Target, a DUF1857-domain-containing protein from Xylariales: MVTFNLAYTAPINPSGASPVLTVPQTWAGLQRKVRRAQDFVPIIEECNVLSEETSQETGNLTVVREVRFVAGQEPNNGSGGSLVKETCIHYPPCRVDFEQPDGSNISNIVSEGPDGELLMTYAFEWEHPGVKEGSEEAKKLEERNRKTARIAVHGTIDTIRRLVINGELH

Starting minibinder, 69 residues: GLTEEQEQFYMFKFLVKAFKKWKKKKKKKGKKKKLTFESFLDDNEDYFEKNPEAEEAFIDAMFYFKNFQ

Structure prediction before any mutation:
């Protein structure tokens, strides 16, 4: 079993960005992503919040949700994909962890650079049991996942800005 | 003005919409053809041969992007 760790960071407000996003706006955007993932992730068709509770153990707001991805890997009559249950743990004002059923985790993090500029980081850890450590297959998969992680971070930032422009975030 | 990553994200959105539209058309015509990612690529082979970056983007979107919420 190979555990793959990756982190990628992009500026939330690159030069010329309009409007300039604030921490509260970015946090509100991530809260919307937790509850309406289809607004952020093109291949998600449905997102249902199953529970939203403060953990007695940790004190952290914990949202359990299920999401349905676009189906097409196996033959179907146009039926949607299966529902995937995820646990979203909130660390306000700056971090949400998305725990996956297979033990993988994705953190969405809002931070500041040395000049106070806002940055968004995805950090993830995922399990890849069918891939041998150090193999050519592992290397190719790592490269593709690095590319896809960049697209995900920029997609989230762009979506939050669009929602602010449209008056859909407070 | 868009970065390469931003262009890819919007390509993902476009290709997902195209796939959904293609599925809807196939269902309406009463054809019980396999409604798979591969069948979509095959039905649109001429487009993807002329636009190999779009084929790569479709594969990225459908097989890999789900891991990067």
């Amino acid at each position: 079993m190979v555990t793959f760790n990756l982190a990628y960071t992009a500026p939330i407000n690159p030069s010329g960005a309009s409007p300039v996003l604030t921490v509260p706006q970015t946090w509100a955007g991530l809260q919307r992503k937790v509850r309406r993932a289809q607004d952020f992730v093109p291949i998600i068709e449905e997102c249902n919040v199953l529970s939203e509770e403060t953990s007695q153990e940790t004190g952290n707001l914990t949202v359990v949700r299920e999401v349905r991805f676009v189906a097409g890997q196996e033959p179907n009559n146009g039926s949607g994909g299966s529902l995937v249950k995820e646990t979203c743990i909130h660390y306000p004002p700056c971090r949400v962890d998305f725990e996956q059923p297979d033990g993988s985790n994705i953190s969405n993090i809002v931070s500041e650079g040395p000049d106070g500029e806002l940055l968004m980081t995805y950090a993830f850890e995922w399990e890849h049991p069918g891939v041998k450590e150090g193999s050519e297959e592992a290397k190719k998969l790592e490269e593709r996942n690095r590319k896809t992680a960049r697209i995900a971070v920029h997609g989230t930032i762009d979506t939050i800005r669009r929602l602010v422009i449209n008056g859909e975030l407070h | 003005g868009l970065t390469e990553e931003q262009e890819q994200f919007y390509m993902f959105k476009f290709l997902v919409k195209a796939f959904k539209k293609w599925k809807k058309k196939k269902k309406k015509k009463g054809k019980k053809k396999k409604l798979t990612f591969e069948s979509f690529l095959d039905d649109n082979e001429d487009y993807f041969e002329k636009n190999p970056e779009a084929e790569e983007a479709f594969i990225d979107a459908m097989f890999y992007f789900k891991n990067f919420q």

The binder's first helix lies across target P42, I43 and I151, its middle meets the target stretch from V70 onward, and its third helix and tail approach target R144, K147 and T148. All structures and effects here are computed predictions, not measurements. Each mutant is compared with the reference, the best design so far, and changed positions are always the binder's.

## Mutant 1

With F to Y at position 37 and F to P at 65, predicted affinity rises. Y37 keeps a backbone hydrogen bond to target G72 but packs less widely. P65 gives up target I151 and its neighbors and rests on I43 and F69. Proline may stiffen the tail, though neither change is tested alone. This mutant becomes the reference.

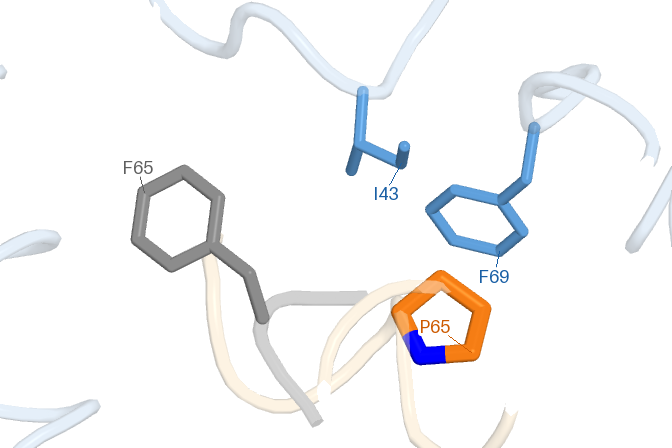
F to P at position 65 near target I43 and F69, with the old side chain gray, the new orange and the target blue. Only one of the repeated predictions is pictured each time, with dashes for its possible hydrogen bonds; only those that persist from model to model count as bonds in the text.

## Mutant 2

Changing Q to T at position 6 and F to Y at 9 lowers predicted affinity. T6 loses glutamine's hydrogen bond to target D158, while Y9 gains bonds to target T159 and the F40 backbone. Extra hydrogen bonds need not pay, since polar groups must shed water to form them.

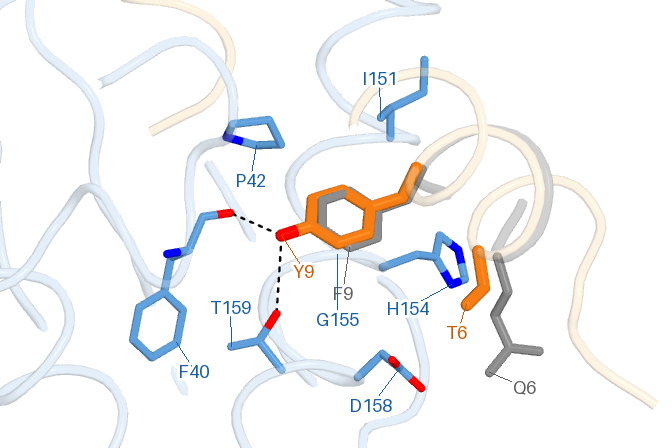
The changes at 6 and 9, with target F40, D158 and T159.

## Mutant 3

This mutant has K to H at positions 23 and 34, D to T at 60 and Q to Y at 69. Predicted affinity falls sharply. Salt bridges from binder 23 to target E74 and binder 60 to target R144 disappear. Y69 packs more widely but loses hydrogen bonds to target R65 and Q100. These polar losses may outweigh the packing.

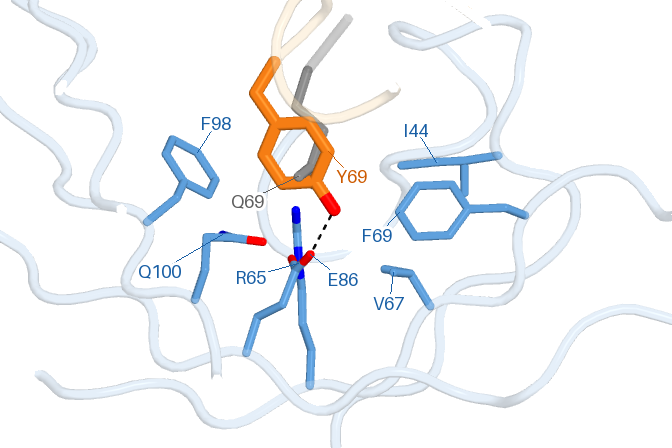
Q to Y at position 69, with target R65, E86 and Q100.

## Mutant 4

M to I at position 11 and F to E at 63 leave predicted affinity about level. Neither original residue steadily touches the target. E63 adds a salt bridge to target R144 without evident benefit.

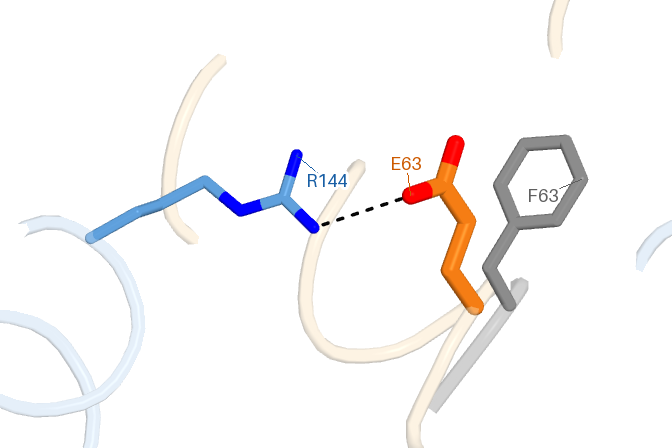
F to E at position 63, with target R144.

## Mutant 5

After Y to F at position 37 and P to T at 65, predicted affinity drops steeply. F37 regains packing on target A71 and Q73, and T65 keeps proline's partners. Those contacts do not explain the drop, although binder K23 also loses target E74.

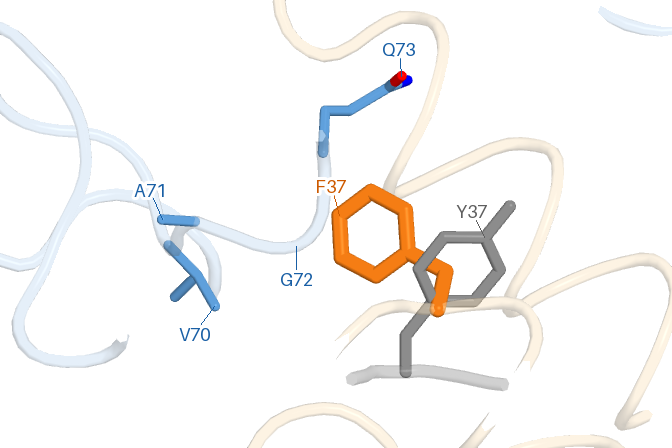
Y to F at position 37, with target V70 through Q73.

## Mutant 6

F to E at position 63 with N to H at 67 makes little difference to predicted affinity. E63 finds no steady partner this time. Like asparagine, H67 packs on target W126 and hydrogen-bonds to N145.

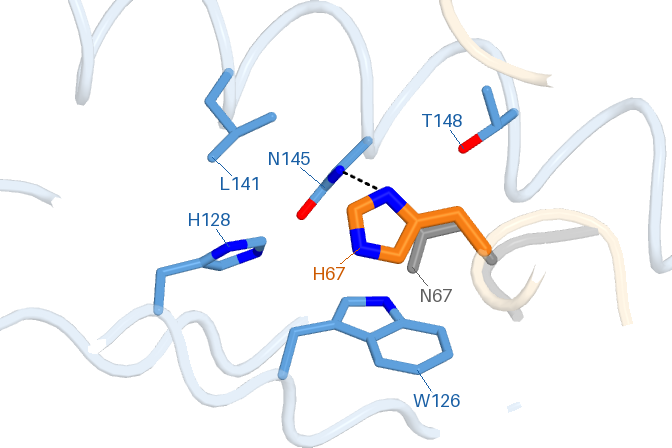
N to H at position 67, with target W126 and N145.

## Mutant 7

Here the changes are Q to K at position 6, K to R at 23, Y to T at 37 and F to M at 68. Predicted affinity falls far. K6 pairs with target D158, but R23 switches from target E74 to E45, T37 loses the backbone bond to target G72, and M68 leaves target I151. Any of these losses could matter.

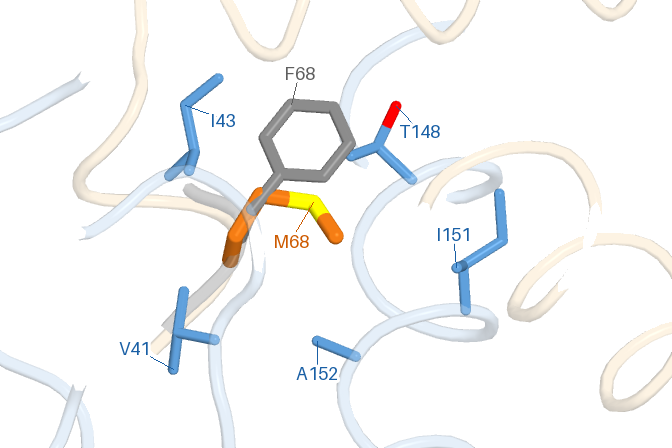
F to M at position 68, with target I43, T148 and I151.

## Mutant 8

Combining K to Y at position 34, L to K at 35, M to W at 62 and K to S at 66 greatly lowers predicted affinity. Position 35 loses its backbone bond to target E74, and short, neutral S66 cannot keep lysine's salt bridge to target D102. W62's new packing on target A71 and E74 apparently cannot compensate.

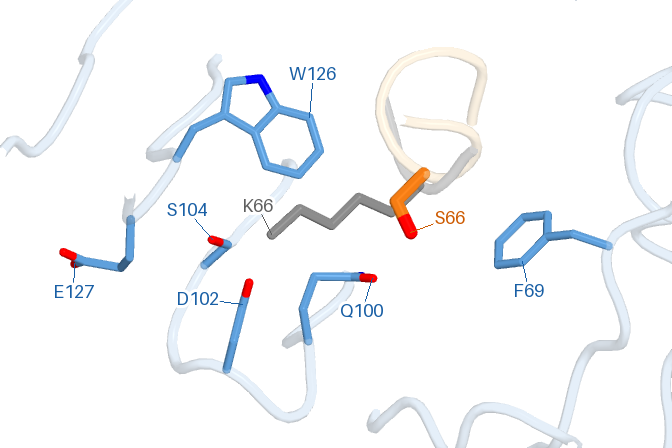
K to S at position 66, with target D102 and W126.

## Mutant 9

With K to H at position 13 and E to R at 56 comes a large fall in predicted affinity. H13 still packs on target P42. E56 pairs with target K147 in the reference, whereas R56 puts positive charge beside target R144. Repulsion is a plausible cause.

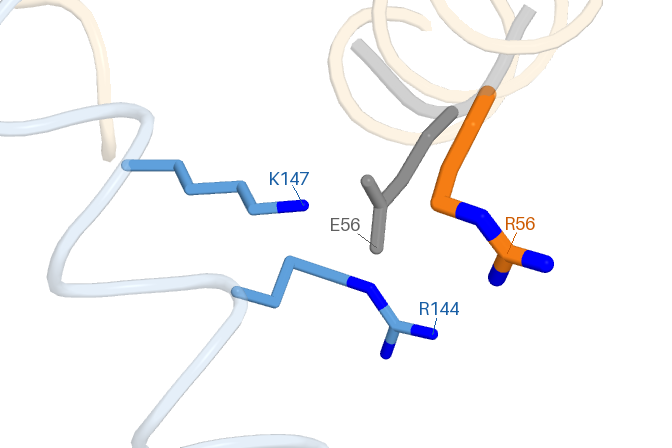
E to R at position 56, with target R144 and K147.

## Mutant 10

V to I at position 16, A to L at 57, F to E at 63 and N to H at 67 together raise predicted affinity. I16 keeps target P42 and I43, L57 grazes target K147 and I151, and H67 adds contact with target T148. The last two changes are neutral in mutant 6, so the larger hydrophobic side chains may help, alone or in concert with them. This becomes the reference.

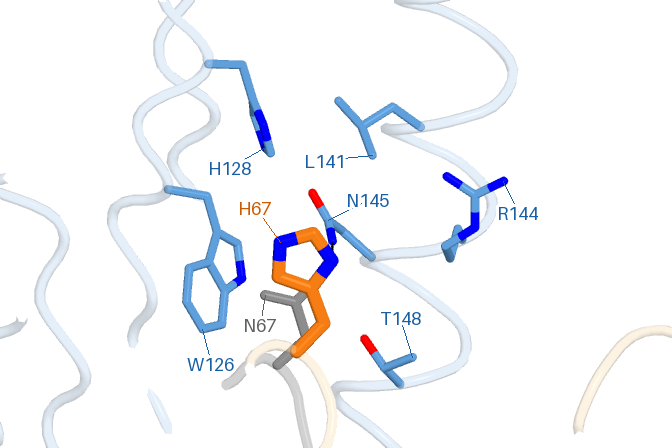
N to H at position 67, with target W126, N145 and T148.

## Mutant 11

Given F to Y at position 9 and Y to F at 64, predicted affinity holds steady. Y9 extends its packing to target I151 and D158. F64 still lies on target L141 and R144, suggesting that the hydroxyl there is dispensable.

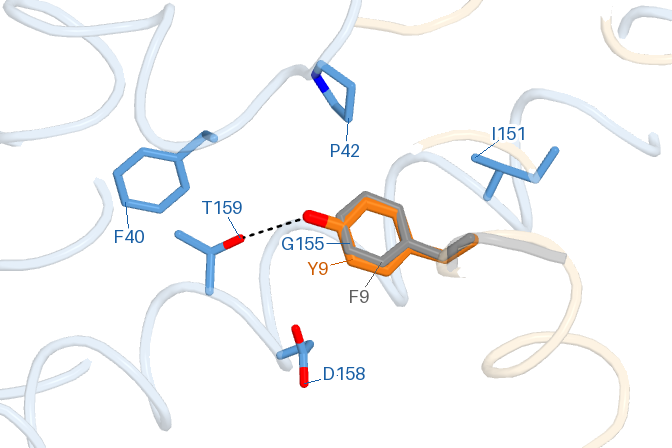
F to Y at position 9, with target P42, I151 and D158.

## Mutant 12

F to I at position 12 and L to H at 35 barely move predicted affinity. I12 keeps target P42 but loses I43 and I151, and H35 loses the backbone bond to target E74. Binder F9 picks up target I151, perhaps compensating.

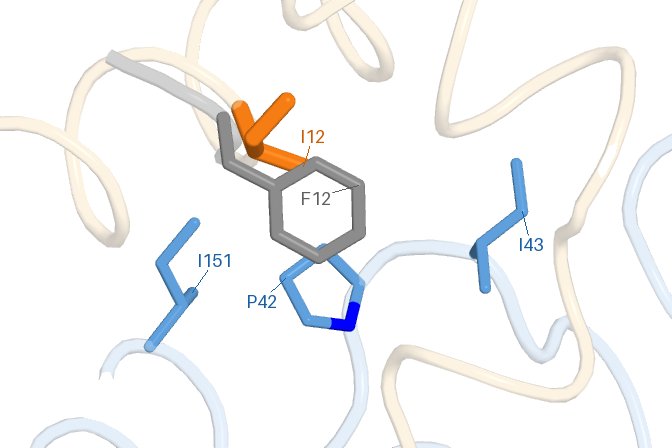
F to I at position 12, with target P42, I43 and I151.

## Mutant 13

The changes are E to G at position 5, A to R at 61, Y to W at 64 and K to T at 66, and predicted affinity plunges. G5 only brushes target R150 and H154, and W64 trades target L141 for H128. R61 brings like charge near target R144, and T66 loses target D102, echoing mutants 9 and 8.

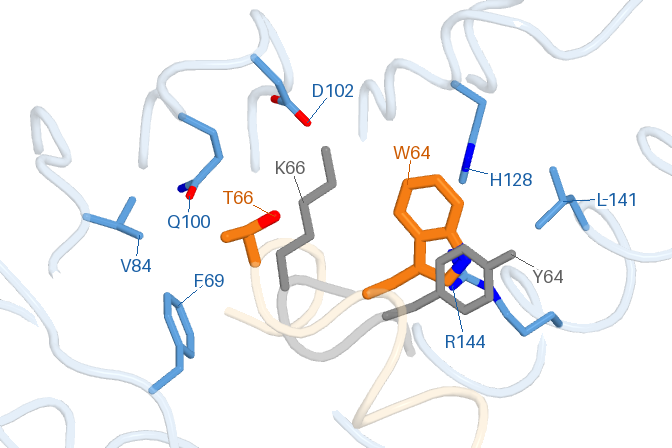
The changes at 64 and 66, with target D102, H128 and L141.

## Mutant 14

Pairing F to M at position 19 with Y to F at 64 reduces predicted affinity. F19 packs on target V70 and G72, whereas M19 scarcely reaches that surface. F64 loses target L141 here but is tolerated in mutant 11, making the missing ring at 19 the likelier cause.

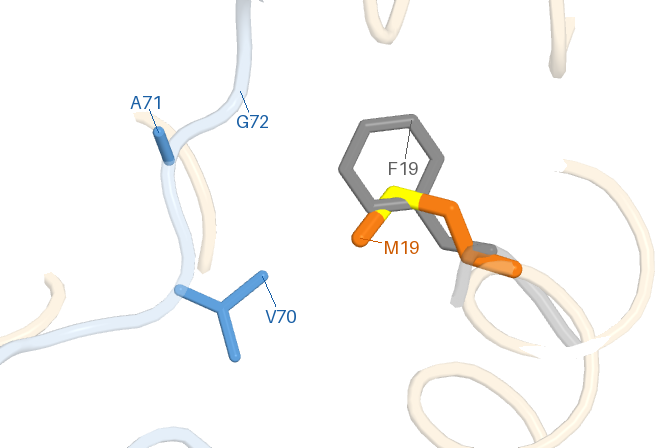
F to M at position 19, with target V70, A71 and G72.

## Mutant 15

With F to A at position 19 and H to D at 67, predicted affinity falls heavily. A19 has no steady contact, and binder K23 and K27 lose their salt bridges to target E74. D67 gains one to target R144 but leaves W126. Again the ring at 19 seems useful, though D67 may share the cost.

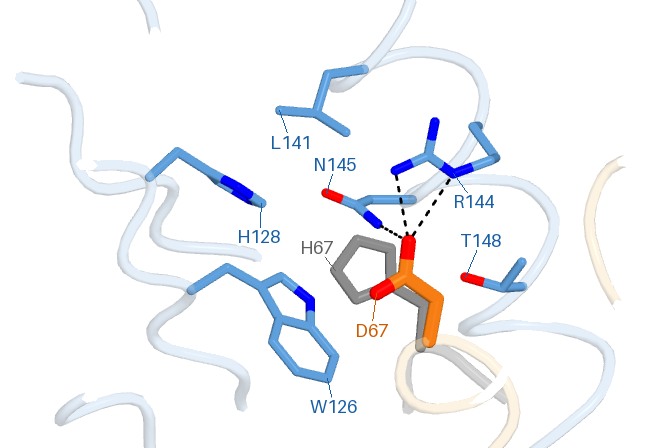
H to D at position 67, with target W126 and R144.

## Mutant 16

K to R at both positions 13 and 27 leaves predicted affinity essentially unchanged. Charges and contacts are preserved: R13 packs on target P42 near R162, and R27 pairs with target E74.

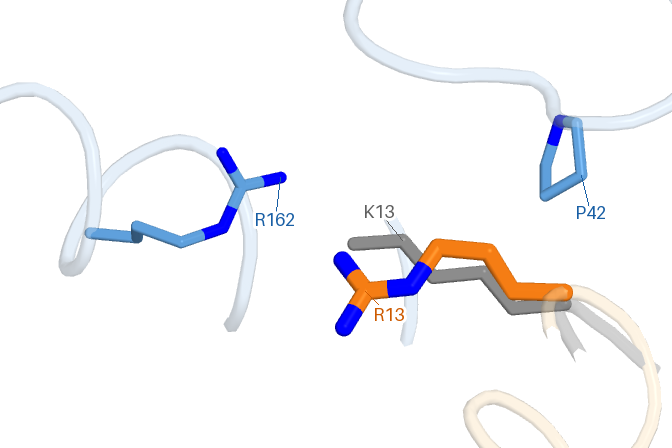
K to R at position 13, with target P42 and R162.

## Mutant 17

On changing F to M at position 12 and P to W at 65, predicted affinity declines. M12 keeps only target P42, like the tolerated I12, which directs suspicion to 65. W65 adds packing on target V84, so proline's backbone shape may matter more than contact area.

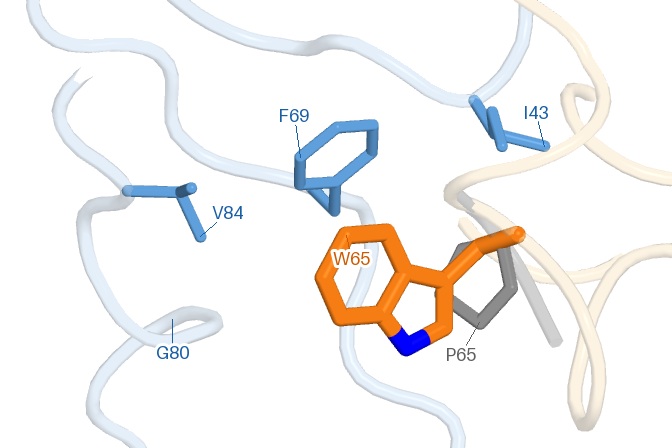
P to W at position 65, with target I43, F69 and V84.

## Mutant 18

For K to R at position 23 and F to V at 68, predicted affinity goes down. As in mutant 7, R23 loses target E74. V68 still meets target T148 and I151, but with a smaller side chain. Either change could be responsible.

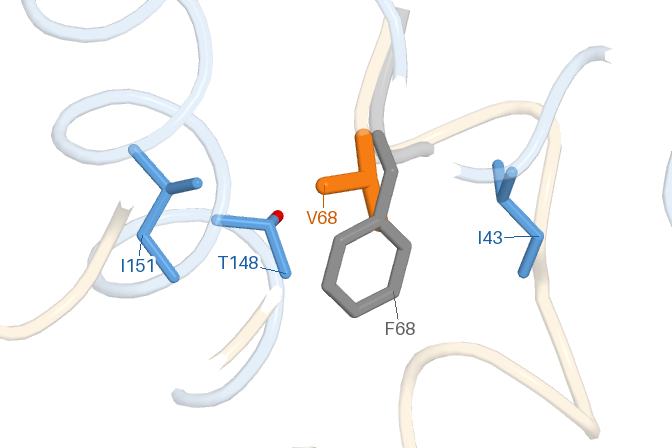
F to V at position 68, with target T148 and I151.

## The final design

Mutant 10 is the best overall, with a confidently modelled interface and predicted affinity far above the start. It carries Y37, P65, I16, L57, E63 and H67.

Final sequence: GLTEEQEQFYMFKFLIKAFKKWKKKKKKKGKKKKLTYESFLDDNEDYFEKNPEAEELFIDAMEYPKHFQ

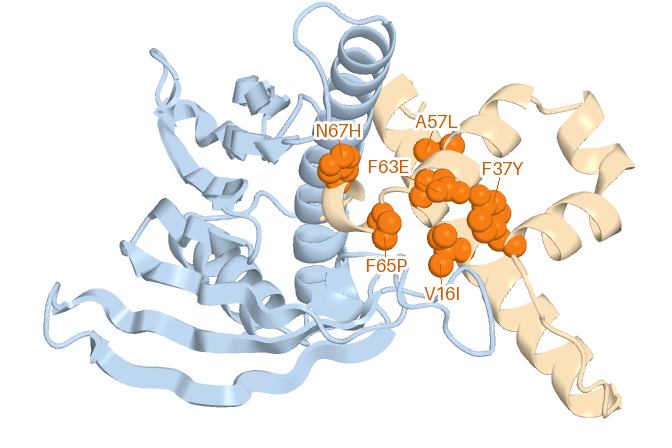
The final complex, target pale blue and binder pale orange, with side chains that differ from the start as orange spheres.

## What this target wants

Because changes come in groups, preferences at single positions are inferences. The predictions favor hydrophobic binder residues at 9, 12 and 16 over target P42, I43 and I151, with phenylalanine at 19 against target V70 and at 68 against target T148 and I151. They also favor binder Y37 at the target G72 backbone, P65 on target I43 and F69, and H67 or N67 beside target W126 and N145.

Around this packing, they favor complementary polar groups: binder K23 and a basic residue at 27 for target E74, K66 for target D102, Q69 for target E86 and Q100, and acids at 56 and 60 near target R144 and K147. They argue against adding positive charge near target R144, shrinking the rings at binder 19 and 68, or replacing binder P65 merely to gain contact.